Researcher: An arginine on one strand of the target, a bacterial DUF2147 domain-containing protein, sits between a lysine-bearing stretch and an isoleucine-rich loop. A helical minibinder lies across this site.

The target sequence is MLVKHLIRTTAALAFATATLPAFAATDTPVGKWKTIDDTTHEVKSVVEITDNGGVLEGKVLQVLKPTPGAAKDANGHLICAKCDGERKNKPIEGMTILWGLKKDDDVWSGGQILDPSKGKIYKVTLKLVDGGKKLDVHGYIGISLIGRSQEWVRDE

The starting binder is DEEEEISELEDEAMDLLAEYAEKNSLKETIKLIKRFNELKKKYKKMGDPIQGLKKFIEEIKKLL

Folding the sequences together gives this model.
């Protein structure tokens, strides 16, 4: 059933009360995010965050600007050569690099993030900023004060 | 790659800070975090961010 009937043609202003559909999505980290090179401001990768029963996970959808000298398999796919365990030498595209996050007030916490260029896992928190257009990704070791943050930008 | 070396040195500094925090008070640990940030800012302004990170790593290793 088409909903075009929500738009009345009777003298309605061209500027109707159209709501921006993205506003409902701005309350959640779920969606696609661009990671940004701090120096060049180029997009390095796209990560998709999904919600499975209140627990967030994030997968690398695409690597757009690999680090120079990044390891590849025989088919030319970028791999996590420095990862441990089950991730060692696995393709980075499709890899879950963010997991275990649960919402606590305005922050998602309790999770971990992998840097696949190093194979290093950090504790992580996420916070929506700039009206939900950006994501503050704070990786830390031990206590949250011992860490660093990156901003991801929604991939729209 | 300079960005990769900076990132590796930041990781080393954070690992050392975490080790320090296990044995020392939060107040003392915050002082070192402030020192770390101060050195990063100073040496980034000087165009030598790697040296600032190395200097902090040297300083904190003496405290461990």
């Amino acid at each position: 059933m088409l909903v075009k009937h929500l738009i009345r043609t009777t003298a309605a202003l061209a500027f109707a009360t159209a709501t921006l559909p993205a506003f409902a999505a701005t309350d959640t980290p779920v969606g696609k995010w661009k990671t940004i090179d701090d120096t060049t401001h180029e997009v390095k990768s796209v990560v998709e965050i999904t919600d499975n029963g209140g627990v967030l996970e994030g997968k690398v959808l695409q690597v757009l600007k690999p680090t120079p000298g990044a390891a590849k398999d025989a088919n030319g796919h970028l791999i996590c050569a420095k990862c441990d365990g089950e991730r060692k030498n696995k393709p980075i595209e499709g890899m879950t690099i963010l997991w275990g996050l649960k919402k606590d007030d305005d922050v998602w916490s309790g999770g971990q993030i992998l840097d696949p260029s190093k194979g290093k896992i950090y504790k992580v928190t996420l916070k929506l900023v700039d009206g939900g257009k950006k994501l503050d990704v704070h990786g830390y070791i031990g206590i949250s004060l011992i860490g660093r943050s990156q901003e991801w930008v929604r991939d729209e | 790659d300079e960005e990769e070396e900076i990132s590796e040195l930041e990781d080393e500094a954070m690992d050392l800070l975490a080790e320090y925090a296990e044995k020392n008070s939060l107040k003392e640990t915050i002082k070192l975090i402030k020192r770390f940030n101060e050195l990063k800012k100073k040496y980034k302004k000087m165009g030598d961010p790697i040296q600032g990170l190395k200097k902090f790593i040297e300083e904190i290793k003496k405290l461990l």

Modeller: All structures and outcomes here are computed predictions, with no assay behind them. Each candidate is compared with the template, the best design so far.

Researcher: What does M14T do? Binder Met14, on the first helix, rests against target Tyr122, Ile141, Ile146 and Gly147.

Modeller: It is predicted to be deleterious. Of those partners, threonine keeps only Ile146, probably being too short to span the patch.

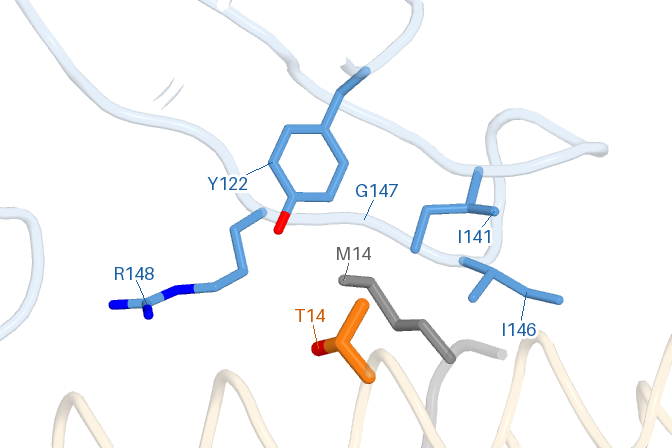
M14T beside target Tyr122, Ile141, Ile146, Gly147 and Arg148, with the old side chain gray, the new orange and the target blue. Dashes in these pictures mark polar contacts in a single prediction; some don't hold up in repeat predictions, and the text doesn't count them.

Researcher: And E4S? Binder Glu4, early in that helix, grazes target Thr67.

Modeller: This is a better predicted binder and becomes the template. Serine makes no lasting target contact, so the contacts leave the gain unexplained.

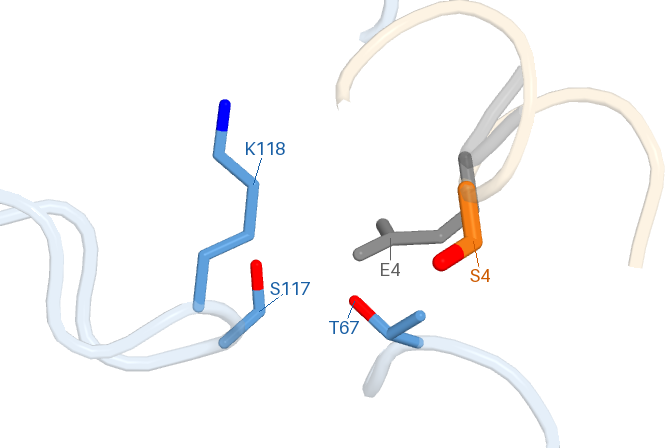
E4S with target Thr67, Ser117 and Lys118.

Researcher: Binder Asp11 forms salt bridges with target Lys118 and Arg148, touches Lys120 and hydrogen-bonds to Tyr122. What about D11I?

Modeller: Predicted binding falls sharply. Isoleucine merely leans on Lys118, presumably leaving these positive charges short of a partner.

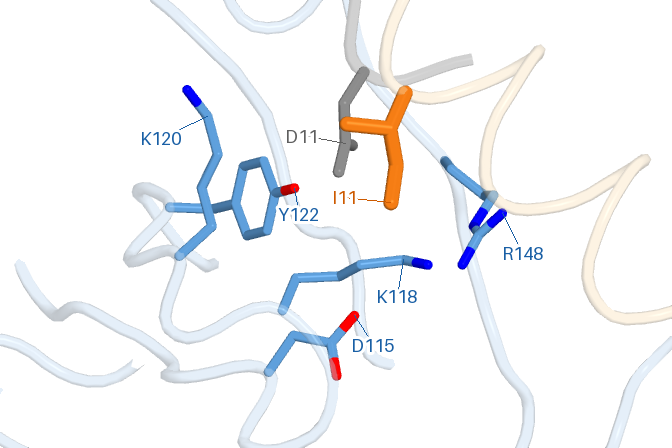
D11I with target Asp115, Lys118, Lys120, Tyr122 and Arg148.

Researcher: Consider D1M/M14S. The binder's terminal Asp1 brushes target Pro68, while its Met14 now covers target Ile141, Ile146 and Gly147.

Modeller: The pair is predicted to be strongly deleterious. The new methionine finds no stable partner, and serine hardly reaches the isoleucines. Lost packing is a plausible cause, though neither mutation is isolated.

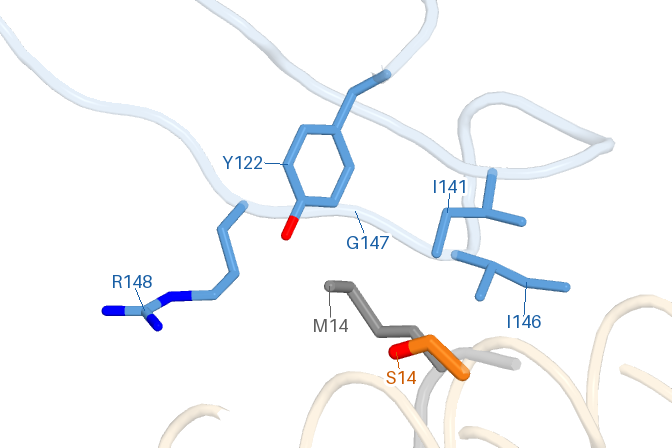
M14S with target Tyr122, Ile141, Ile146, Gly147 and Arg148.

Researcher: How does S7T fare, given that binder Ser7 hydrogen-bonds to target Lys118?

Modeller: It is predicted to diminish binding. Threonine only skims Lys118 and Arg148, and binder Asp11 loses packing against target Lys120 and Tyr122. The extra methyl may keep the hydroxyl from settling into position.

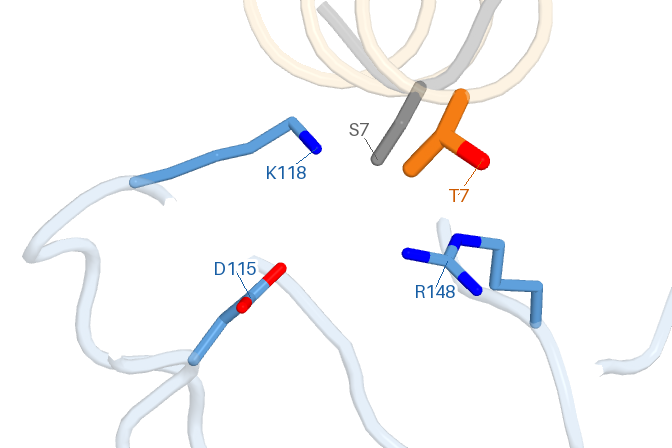
S7T with target Asp115, Lys118 and Arg148.

Researcher: On the binder's second helix, Ile30 meets target Leu145. What happens with I30V?

Modeller: The prediction is neutral, so the template stays. The shorter valine scarcely touches Leu145, suggesting that this contact contributes little.

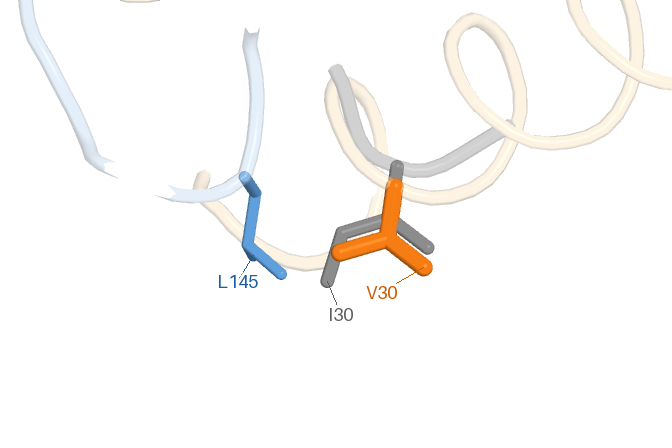
I30V with target Leu145.

Researcher: What about A18K, where binder Ala18 sits against target Ile141?

Modeller: Predicted binding is essentially unchanged, and the mutation is left behind. Lysine also lies on Ile141, perhaps using its hydrocarbon stem while its charge stays in water.

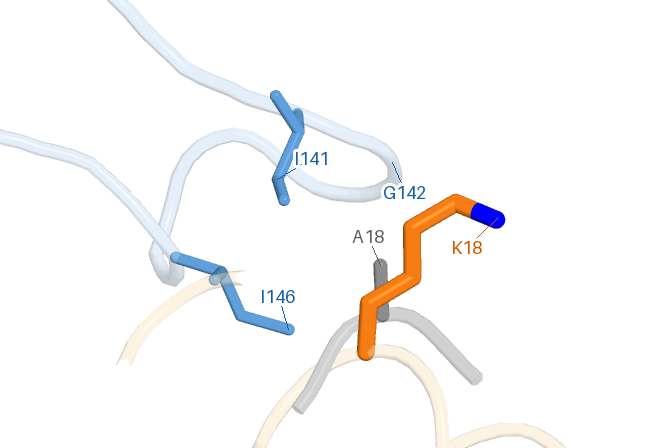
A18K with target Ile141, Gly142 and Ile146.

Researcher: Take E3R/S7A. Binder Glu3 is near the like-charged target Asp37, and binder Ser7 has its bond to target Lys118.

Modeller: That candidate is a poorer predicted binder. Arginine gains a salt bridge to Asp37, but alanine cannot keep the hydrogen bond. The loss may outweigh the gain, although their effects cannot be separated.

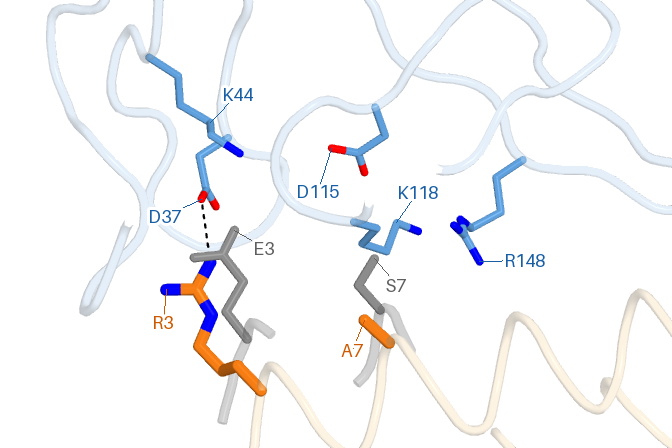
E3R/S7A with target Asp37, Lys44, Asp115, Lys118 and Arg148.

Researcher: And M14R, replacing the binder methionine that covers target Ile141, Ile146 and Gly147?

Modeller: It is predicted to be deleterious. The new arginine keeps Ile146 and Gly147 but leaves Ile141 and presses against target Arg148, which likely repels it. Binder Asp11 also loses its hydrogen bond to target Tyr122.

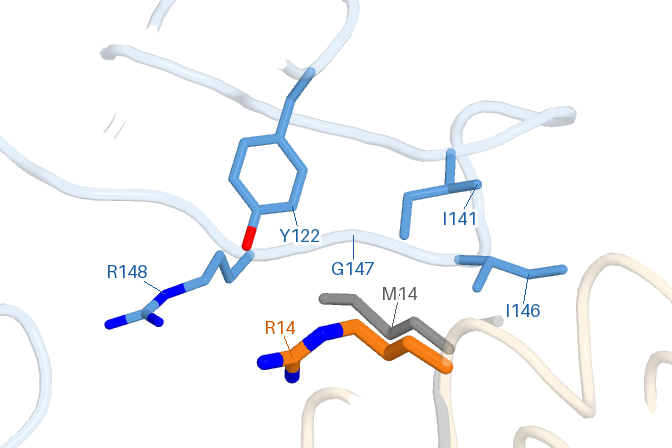
M14R with target Tyr122, Ile141, Ile146, Gly147 and Arg148.

Researcher: What does M14H do to those same contacts?

Modeller: It makes a much poorer predicted binder. Histidine likewise trades target Ile141 for Arg148, and binder Asp11 loses packing on target Lys120 and Tyr122. A rigid, polar ring seems ill suited to this largely nonpolar patch.

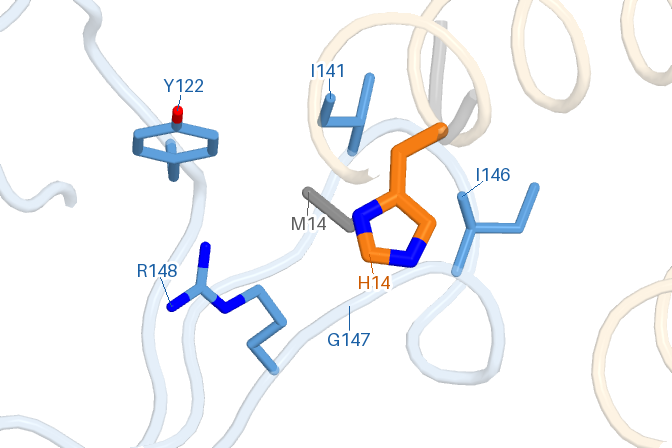
M14H with target Tyr122, Ile141, Ile146, Gly147 and Arg148.

Researcher: Binder Glu10 forms a salt bridge with target Arg148. How about E10I?

Modeller: The mutation is predicted to boost binding and joins E4S in the template. Isoleucine lies against Arg148, which now hydrogen-bonds to both the side chain and backbone of binder Ser7. Nonpolar packing may hold the arginine in a useful position while binder Asp11 still pairs with its charge.

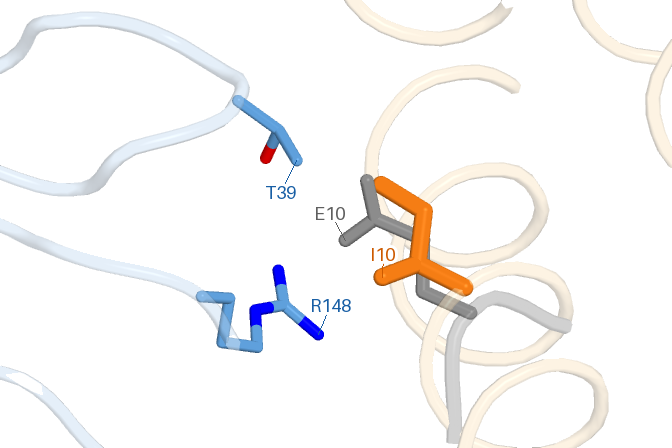
E10I with target Thr39 and Arg148.

Researcher: With binder Ser7 now bonded to target Lys118 and Arg148, what does S7N do?

Modeller: Binding is predicted to diminish. Asparagine bonds to target Thr39 and Arg148, but the Lys118 link and the backbone bond disappear. Serine's small size and hydroxyl together appear to suit this spot.

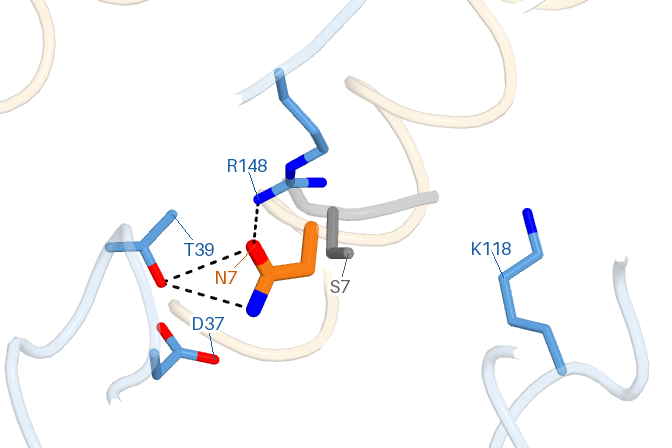
S7N with target Asp37, Thr39, Lys118 and Arg148.

Researcher: In this template, binder Met14 contacts target Tyr122, Ile141, Ile146, Gly147 and Arg148. And M14I?

Modeller: A poorer predicted binder results. Isoleucine retains everything except Tyr122. Since smaller, charged, ring-shaped and branched replacements all fall short, methionine probably fits by being long, flexible and nonpolar at once.

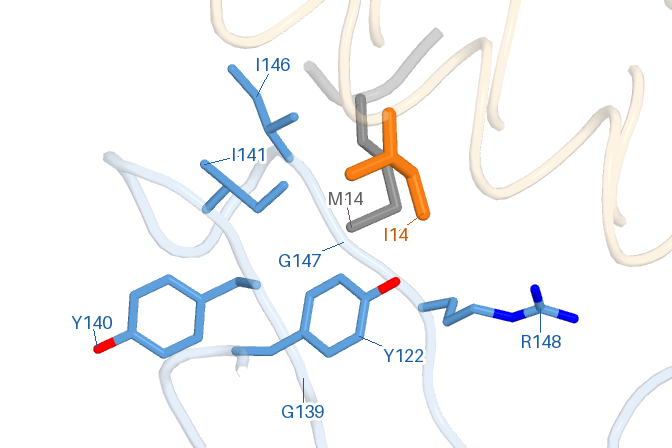
M14I with target Tyr122, Gly139, Tyr140, Ile141, Ile146, Gly147 and Arg148.

Researcher: What about D11Y/A18V? Binder Asp11 bridges target Lys118 and Arg148, touches Lys120 and bonds to Tyr122, while binder Ala18 meets target Ile141.

Modeller: Together they are predicted to diminish binding greatly. Tyrosine bonds to target Asp115 and lies against Lys118, Tyr122 and Arg148, and valine adds target Ile146. The aspartate's salt bridges are gone, as with D11I, which is the likely cost, though valine may share the blame.

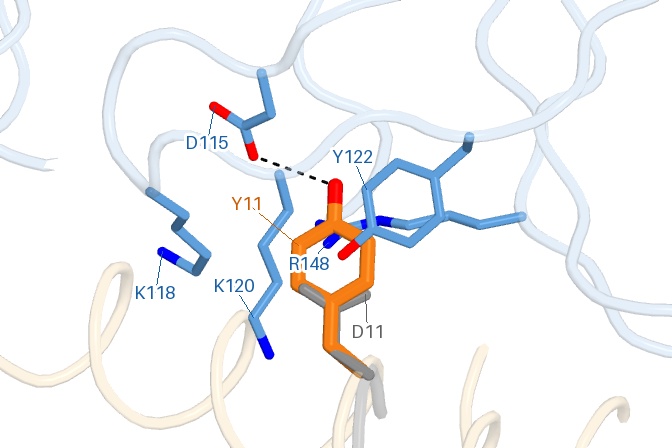
D11Y with target Asp115, Lys118, Lys120, Tyr122 and Arg148.

Researcher: In E8Q/L17I, binder Glu8 starts out grazing target Lys118, and binder Leu17 rests on target Ile146. What follows?

Modeller: The combination is predicted to be deleterious. Glutamine has no persistent contact, while isoleucine still meets Ile146. Losing a charge near the lysine or branching closer to the helix backbone could matter, but the contacts do not settle it.

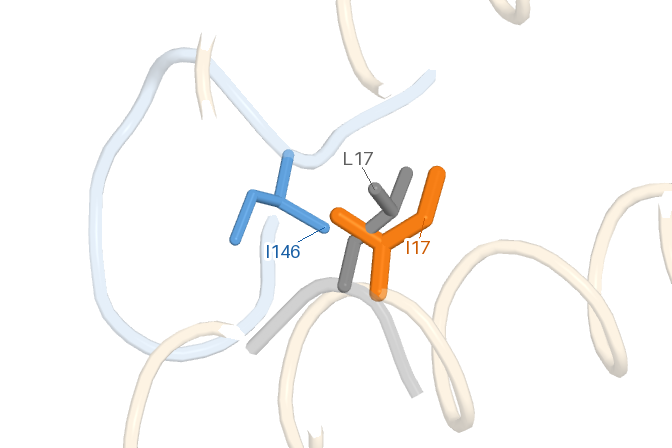
L17I with target Ile146.

Researcher: And E3A/A21L? Binder Glu3 now lies against target Thr40, and binder Ala21 only just reaches target Ile146.

Modeller: This pair is predicted to be beneficial, and both enter the template. Alanine lightly touches target Thr39 and Thr40, while leucine reaches target Ile143. Wider coverage of the hydrophobic loop may help, as may removing a negative charge near target Asp37, but neither mutation can be credited alone.

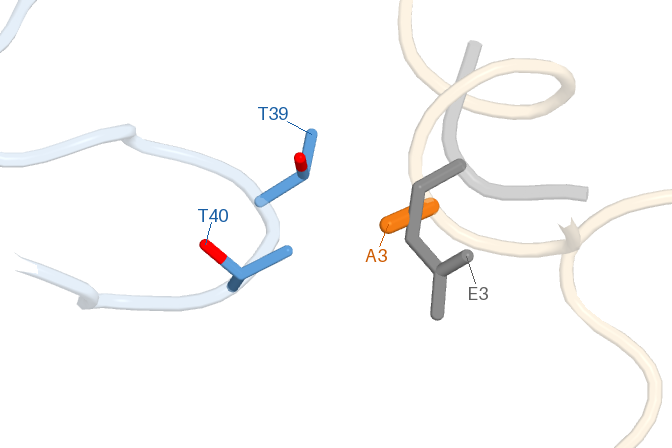
E3A with target Thr39 and Thr40.

Researcher: Binder Ser4 brushes target Thr67 and Pro68. What does S4E, restoring the original residue, do?

Modeller: It is predicted to be neutral, so serine stays. Glutamate only skims target Thr67 and Lys118. The earlier advantage of serine apparently depends on the surrounding sequence.

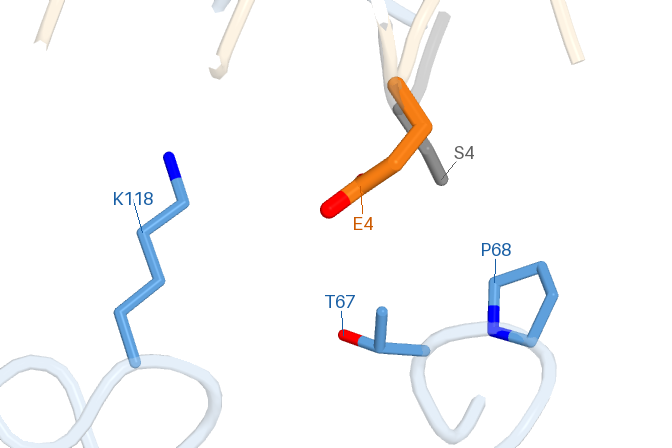
S4E with target Thr67, Pro68 and Lys118.

Researcher: Which design is best overall?

Modeller: The one carrying E3A/E4S/E10I/A21L, a far better predicted binder than the start, with a confidently modelled interface.

Its sequence is DEASEISELIDEAMDLLAEYLEKNSLKETIKLIKRFNELKKKYKKMGDPIQGLKKFIEEIKKLL

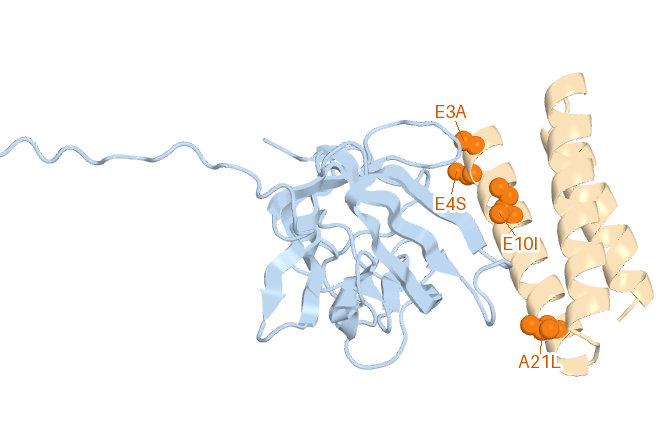
The final complex, with the target pale blue, the binder pale orange and side chains that differ from the start as orange spheres.

Researcher: So what does this target want from a binder?

Modeller: The predictions favor a compact polar cluster beside a hydrophobic stripe. Facing target Lys118 and Arg148, they favor the binder's small Ser7 for hydrogen bonds, its Asp11 for salt bridges and its nonpolar Ile10 alongside the arginine. Binder Asp15 also pairs with target Lys120, though no candidate varies it.

Binder Met14 is the favored link to the hydrophobic loop, spanning target Tyr122, Ile141, Ile146 and Gly147. Binder Leu17, Ala18, Leu21, Ile30 and Ile33 extend the packing over target Ile141, Ile143, Leu145 and Ile146, with some tolerance at binder positions 18 and 30.

The predictions argue against enlarging binder Ser7 or removing its hydroxyl, against exchanging binder Asp11 for a bulky uncharged residue, and against short, branched or polar substitutes for binder Met14.